# A nanobody against an OmpR/PhoB-type domain

A tryptophan set in a loop is the landmark of this site on an OmpR/PhoB-type domain-containing protein from *Cohnella abietis*. Nearby lie a glutamate, several arginines and a patch of hydrophobic strand residues.

Target sequence: MELPGLTLDFYVHSVNMGSEPIFLSKKEFSLLSYMAQNVNRAVSVDALFQLIWGTESLEDTRTVAVHISNLRKKIEVDPANPERIVTIWGTGYMLVARSALQA

Starting nanobody: QVQLVESGGGLVQAGGSLRLSCAASGSTFGIREMGWYRQAPGKQRDFLAVITGGGTTVYADSVKGRFTISRDNAKNTAYLQMNSLKVEDTAVYYCAAEPPTSDWNPYWGQGTQVTVSS

Here is the predicted structure of the unmutated complex.
Amino acid sequence: MELPGLTLDFYVHSVNMGSEPIFLSKKEFSLLSYMAQNVNRAVSVDALFQLIWGTESLEDTRTVAVHISNLRKKIEVDPANPERIVTIWGTGYMLVARSALQA
Amino acid sequence: QVQLVESGGGLVQAGGSLRLSCAASGSTFGIREMGWYRQAPGKQRDFLAVITGGGTTVYADSVKGRFTISRDNAKNTAYLQMNSLKVEDTAVYYCAAEPPTSDWNPYWGQGTQVTVSS
Repeated sequence: MELPGLTLDFYVHSVNMGSEPIFLSKKEFSLLSYMAQNVNRAVSVDALFQLIWGTESLEDTRTVAVHISNLRKKIEVDPANPERIVTIWGTGYMLVARSALQA
Repeated sequence: QVQLVESGGGLVQAGGSLRLSCAASGSTFGIREMGWYRQAPGKQRDFLAVITGGGTTVYADSVKGRFTISRDNAKNTAYLQMNSLKVEDTAVYYCAAEPPTSDWNPYWGQGTQVTVSS
């Protein structure tokens, strides 16, 4: 999948920012992959948690925010001022592509 | 502590335009995204637009092409230019600003009424 400045390969689980490889954990890649399939649409915290941690998990759903924070550290130019993963209050997280059409 | 004050609301005829402003004051260092939401009577608060500190914008499909969000980082102010207004745009419009922490607790303004008459 080609997004502006970001390339994902779902088969080999690889991510490149331009020509630079980015190494993600399994959960980080799953979060990014799901948001990329829903690019420019907010996905809820509950949906991300259920999909990646499962409906039987004993983890707190706040673990989603921890993994989003770690993902931002890897794919944002400035993690303190995110440009790719945006929070939409009342809805969830959104992966933004500047010129992307809605999936 | 951050306070947000919306202004620019009012009564306008369908097809008209309004520009909303949201001025942030107080401890404004590190405000991330600023956004606009609206709430019509009996409905949930709906997302309209958000702008990041770096100028990346996102719009709800219902307002794409008619509304434009912008911000002046020097003034800590966000704007919403609303063109081609419809009766369906009648609502209270709220500004939101995300703090440096991602705890799902943005600062909110008091809201400004926009009424579009036919």

Numbering runs sequentially along each chain and follows no antibody scheme. Every structure and every effect on binding described here is computed, not measured.

At the outset, the binder's Tyr37, Trp104, Pro106 and Trp108 surround the target's Trp89. The binder's CDR2 hydrogen-bonds to the target's Glu83, and its Phe47, Val50 and Val58 cover the hydrophobic patch. Each mutant is compared with the baseline, the best design up to that point.

## T52R

Predicted binding by the T52R mutant falls far behind that of the baseline. The binder's Thr52 rests against the target's Glu83 and hydrogen-bonds to it, whereas the arginine mutant has no reliable placement. Despite its complementary charge, arginine may be too long for this spot.

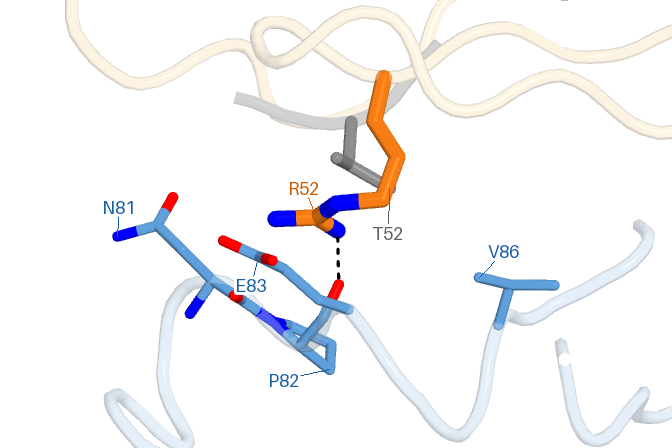
T52R near the target's Pro82, Glu83 and Val86, with the old side chain gray, the new one orange and target residues blue. Dashes in these pictures mark polar contacts in a single prediction; the description keeps to bonds found in a majority of the models.

## T56K

Following T56K, the binder is expected to bind far more weakly. Its Thr56 also hydrogen-bonds to the target's Glu83, and with lysine the model cannot settle on a complex. Length may be the difficulty, or repulsion from the target's Arg98.

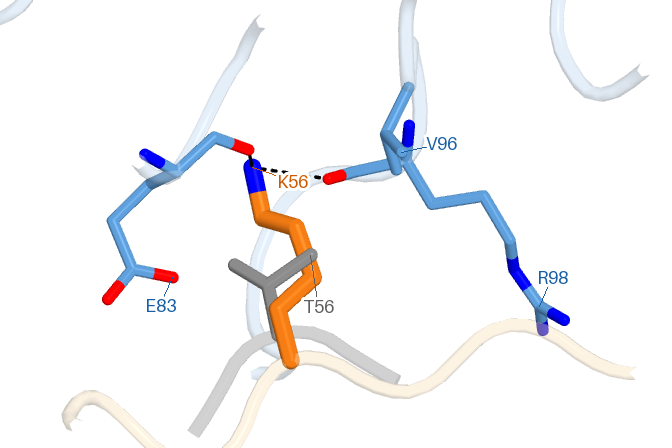
T56K beside the target's Glu83, Val96 and Arg98.

## G54R and A96P

G54R with A96P appears to improve predicted binding greatly, and both changes enter the baseline. The binder's Arg54 keeps glycine's backbone bond to the target's Glu83, lies against that residue and adds a backbone bond to the target's Arg98. The binder's Pro96 grazes Trp89 of the target, where alanine made no lasting contact.

Elsewhere in the binder, Gly53 takes up a bond to the target's Glu83 as Thr56 releases one, Ile31 and Phe47 gain contacts, and Trp104 loses some. Neither change can be credited alone.

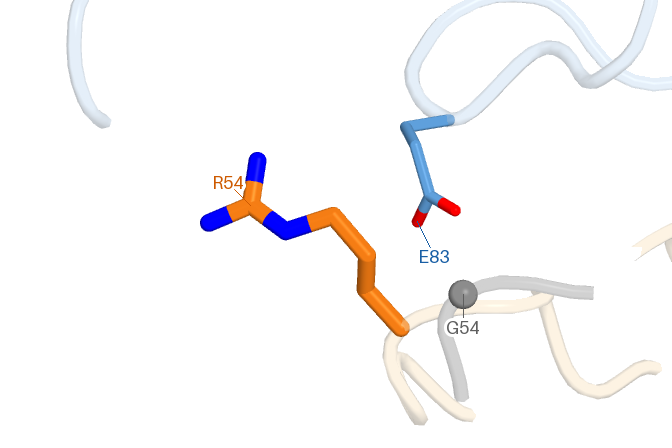
G54R next to the target's Glu83.

## E33T

Upon E33T, the complex is predicted to form more readily, and the change is kept. The binder's Glu33 lies on the target's Val86 and bonds to the backbone of its Thr87, while threonine bonds to the backbone of the target's Pro82 instead. A neutral side chain may be easier to bury here than a carboxylate.

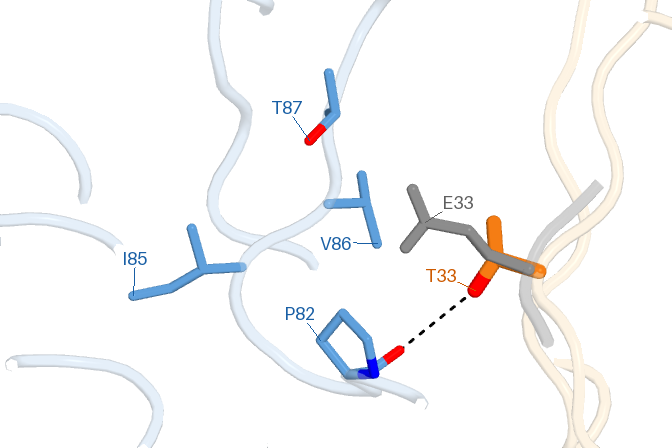
E33T among the target's Pro82, Val86 and Thr87.

## T52K and T56Q

In the model, T52K with T56Q seems highly unfavorable to binding. The baseline's Thr52 bonds to the target's Glu83, and its Thr56 now contacts the target's Val96 and Arg98. The mutant finds no dependable orientation, perhaps because the longer side chains crowd CDR2.

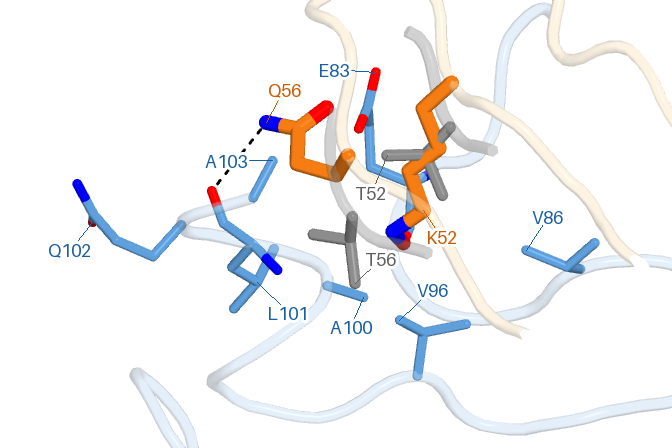
T52K and T56Q near the target's Glu83, Val86 and Val96.

## W104Y

Predicted binding by the W104Y mutant resembles that of the baseline, which stays as it is. By now the binder's Trp104 only brushes the target's Trp89, and tyrosine makes similarly faint contact with the target's Val45, Trp89 and Tyr93. Either ring seems adequate at this edge.

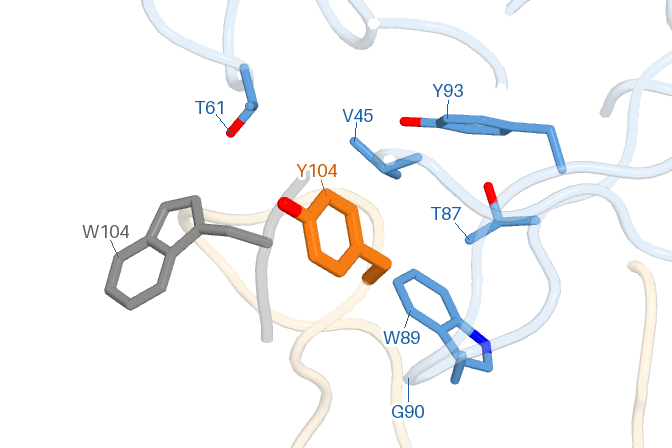
W104Y near the target's Val45, Trp89 and Tyr93, with the old binder laid onto the new pose.

## I31L and V58L

Following I31L and V58L, the binder is expected to bind more weakly. Both leucines keep their predecessors' partners on the target: Asn81 for position 31, and Asn40, Met94 and Val96 for position 58. However, the binder's Thr33 loses its hydrogen bond, so the altered branching may shift the fit.

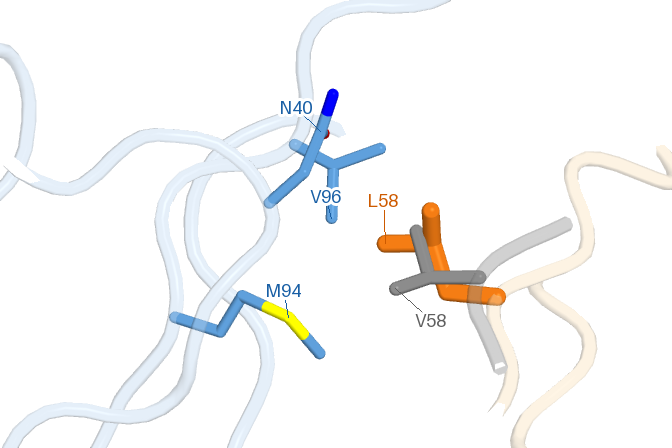
V58L against the target's Asn40, Met94 and Val96.

## T33Y and G35S

T33Y with G35S appears to improve modelled binding, and the pair joins the baseline. The binder's Tyr33 gives up threonine's bond to the target's Pro82, but covers both Pro82 and Val86 and bonds to the backbone of the target's Thr87. The binder's Arg32 also gains a bond to the backbone of the target's Ala80.

A ring bearing a hydroxyl suits such a mixed surface. Position 35 makes no steady contact before or after, though an indirect contribution from serine remains possible.

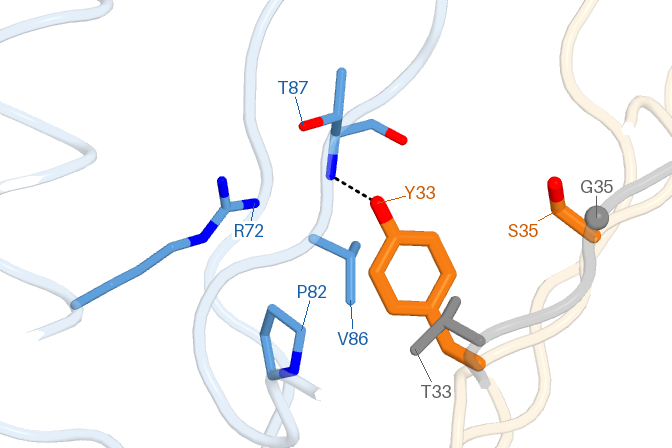
T33Y and G35S, with the target's Pro82, Val86 and Thr87.

## R54D and P96N

Upon R54D and P96N, the complex is predicted to form less readily. The binder's Asp54 loses arginine's backbone bond to the target's Glu83 and brings a like charge close to it. The binder's Asn96 turns proline's light touch on the target's Trp89 into a hydrogen bond. Repulsion is a plausible cause, but losing the proline may also count.

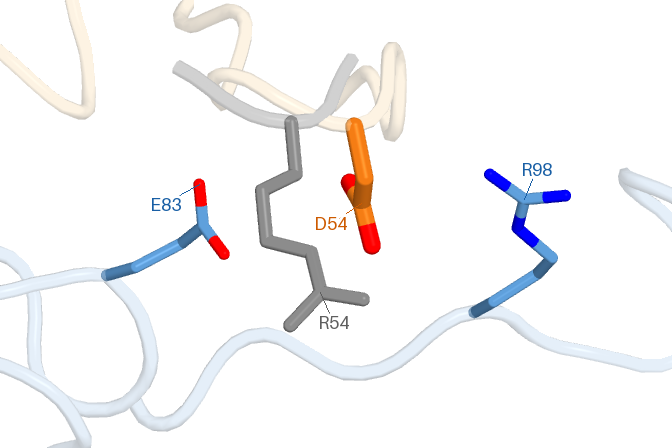
R54D between the target's Glu83 and Arg98.

## G53R and P99K

G53R with P99K seems inconsequential for predicted binding and is not retained. The binder's Arg53 preserves glycine's backbone bond to the target's Glu83 and reaches its Asn81, while the binder's Lys99 abandons proline's contact with the target's Trp89. Gains and losses may cancel.

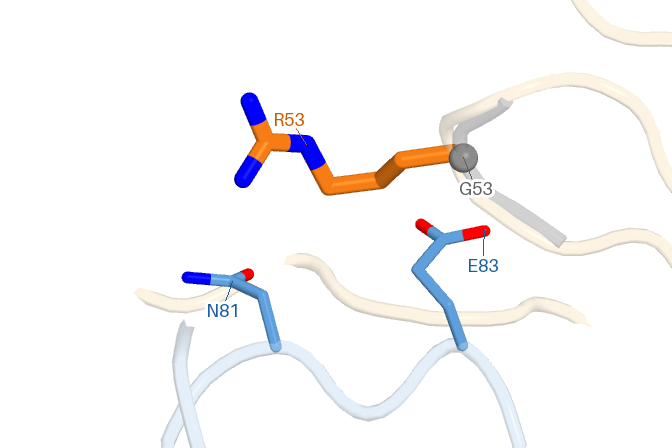
G53R beside the target's Asn81 and Glu83.

## T52E and G53A

Predicted binding by the T52E and G53A mutant trails the baseline by a wide margin. Both original binder residues hydrogen-bond to the target's Glu83, and the mutant cannot be placed with confidence. A larger, acidic side chain facing that glutamate is a likely liability, though alanine may add to it.

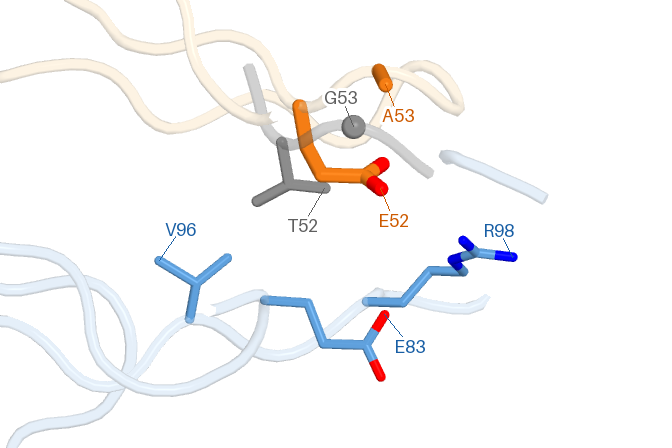
T52E and G53A near the target's Glu83, Val96 and Arg98.

## Y33Q and T52S

Following Y33Q and T52S, the binder is expected to bind far more weakly. Its Gln33 retains tyrosine's contacts with the target's Val86 and Thr87 but leaves Pro82 uncovered. Its Ser52 still bonds to the target's Glu83, while its Arg54 loses the bond to the target's Arg98. Preserving hydrogen bonds at the changed positions seems insufficient when ring and methyl are gone.

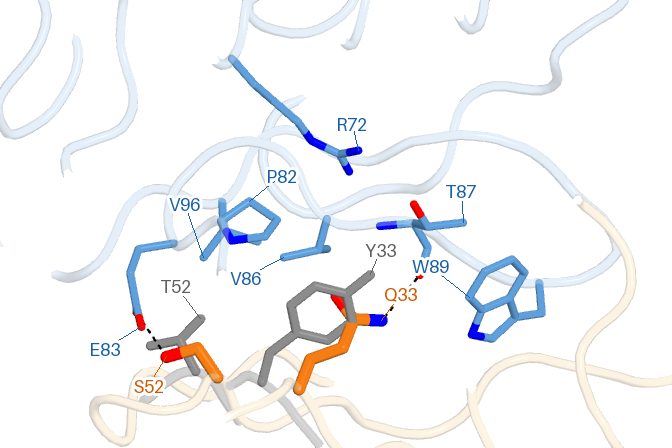
Y33Q and T52S with the target's Pro82, Glu83, Val86 and Thr87.

## Y33H and D103G

Y33H with D103G appears to impair predicted binding. The binder's His33 keeps tyrosine's contact with the target's Pro82 but reaches neither Val86 nor Thr87. The binder's position 103 has no stable partner in either form, so the shorter ring is the likelier cause.

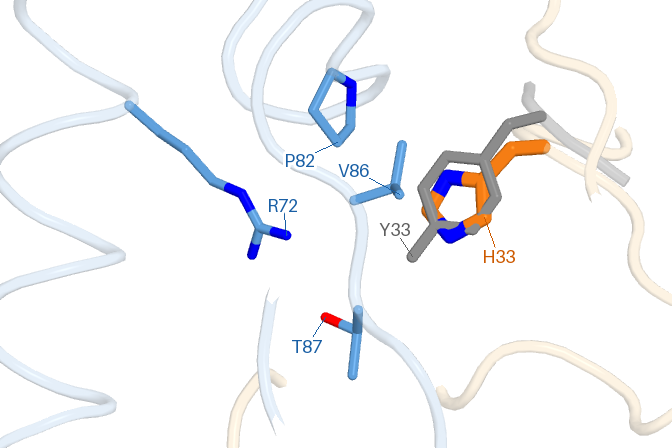
Y33H near the target's Pro82, Val86 and Thr87.

## S102T

Upon S102T, the modelled complex forms about as readily as before, and the baseline stands. Neither serine nor threonine at this CDR3 position holds a contact with the target.

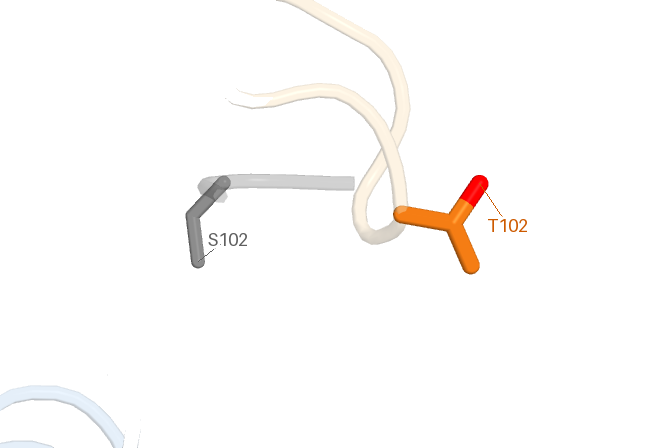
S102T, with the old binder laid onto the new pose and no target residue close enough to draw.

## R54G and P100N

R54G with P100N seems to make little difference to predicted binding and is not adopted. The binder's Gly54 keeps the backbone bond to the target's Glu83, losing arginine's other contacts, and its position 100 stays out of steady contact. Arginine thus looks dispensable, which hints that Pro96 contributed to the earlier gain.

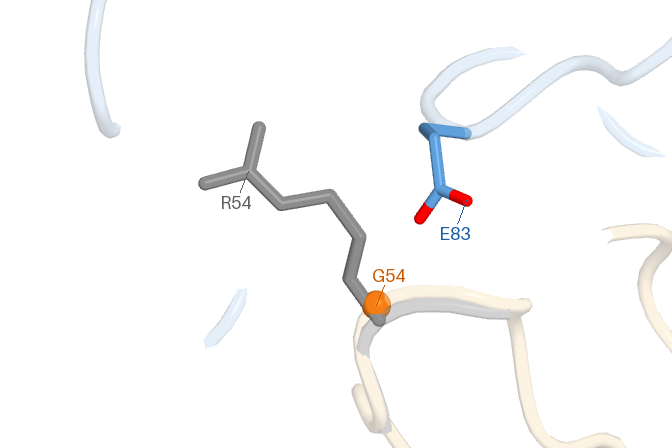
R54G next to the target's Glu83.

## R32A and V58I

Predicted binding by the R32A and V58I mutant is on a par with the baseline, which is retained. The binder's Ala32 gives up arginine's bond to the target's Ala80 and just skims its Asn81. The binder's Ile58 covers the target's Asn40, Met94 and Val96 as valine does, perhaps helped by their shared β-branching.

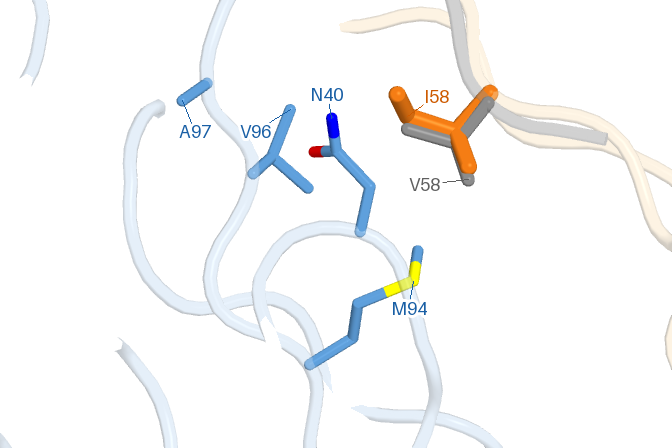
V58I against the target's Asn40, Met94 and Val96.

## I31Y and T52E

Following I31Y and T52E, the binder is expected to bind more weakly. Its Tyr31 leaves isoleucine's partner, the target's Asn81, for Glu83. Its Glu52 drops threonine's bond to Glu83 and lies against the target's Arg84 and Val96. The binder's Gly53 and Arg54 lose their bonds to Glu83 too, suggesting that Glu52 can be accommodated here only by disturbing the loop's grip.

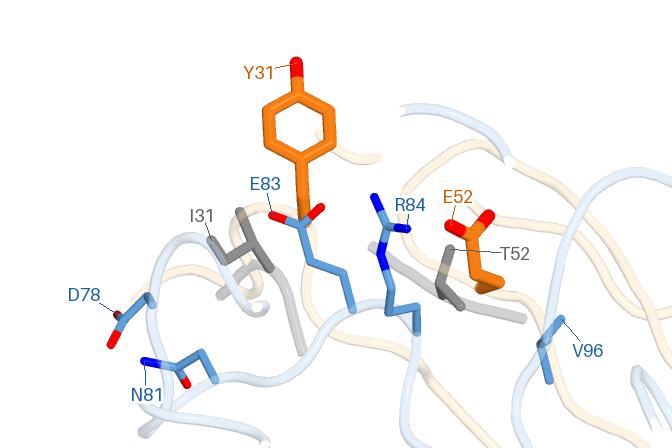
I31Y and T52E near the target's Asn81, Glu83, Arg84 and Val96.

## R54N and P106F

R54N with P106F appears to leave predicted binding much as it was, and neither change is kept. The binder's Asn54 retains arginine's contacts and adds a bond to the target's Glu83, while its Thr52 and Gly53 lose theirs. The binder's Phe106 touches the target's Trp89, as proline does, and also its Thr87. Contacts seem to be redistributed without net benefit.

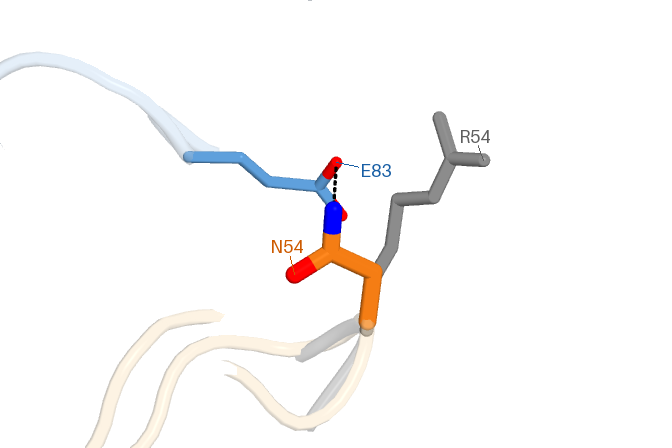
R54N next to the target's Glu83.

## Y33Q and W104Y

Upon Y33Q and W104Y, the complex is predicted to form less readily. The binder's Gln33 again loses the target's Pro82, and its Tyr104 touches the target's Trp89 as lightly as tryptophan does. Since W104Y alone was neutral in an earlier baseline, glutamine probably bears the cost. The steeper fall with Y33Q and T52S then suggests a separate penalty for serine.

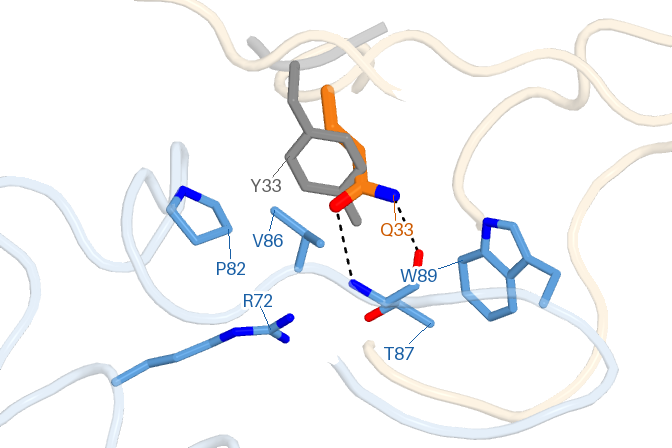
Y33Q near the target's Pro82, Val86 and Thr87.

## What the target asks of a binder

The best design carries E33Y, G35S, G54R and A96P. It is predicted to bind far better than the starting nanobody, with a confidently modelled interface.

Final sequence: QVQLVESGGGLVQAGGSLRLSCAASGSTFGIRYMSWYRQAPGKQRDFLAVITGRGTTVYADSVKGRFTISRDNAKNTAYLQMNSLKVEDTAVYYCPAEPPTSDWNPYWGQGTQVTVSS

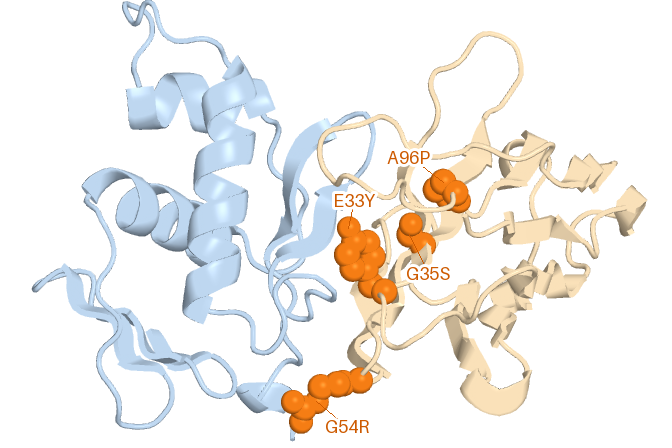
The final complex, with the target pale blue, the binder pale orange and side chains that differ from the start as orange spheres.

The predictions favor a compact CDR2 around the target's Glu83, with backbone hydrogen bonds and threonines at binder positions 52 and 56. Every mutant replacing either threonine fares worse, and for position 52 shape may matter more than the hydroxyl's bond. Binder position 54 tolerates arginine, glycine or asparagine in the combinations tried.

At binder position 33 the predictions favor tyrosine, which spans the target's Pro82 and Val86 and bonds to its Thr87 backbone. Valine or isoleucine at binder position 58 suits the target's Met94 and Val96. The target's Trp89 is enclosed by the binder's Tyr37, Glu98, Pro99, Pro106 and Trp108, with Pro96 close by, and the binder's Asp61 forms a salt bridge with the target's Arg41. Binder positions 32, 100, 102 and 104 look permissive.

On this computed evidence, avoid long or charged side chains at binder positions 52 and 56, acids facing the target's Glu83, and replacements for the binder's Tyr33 that keep only some of its contacts.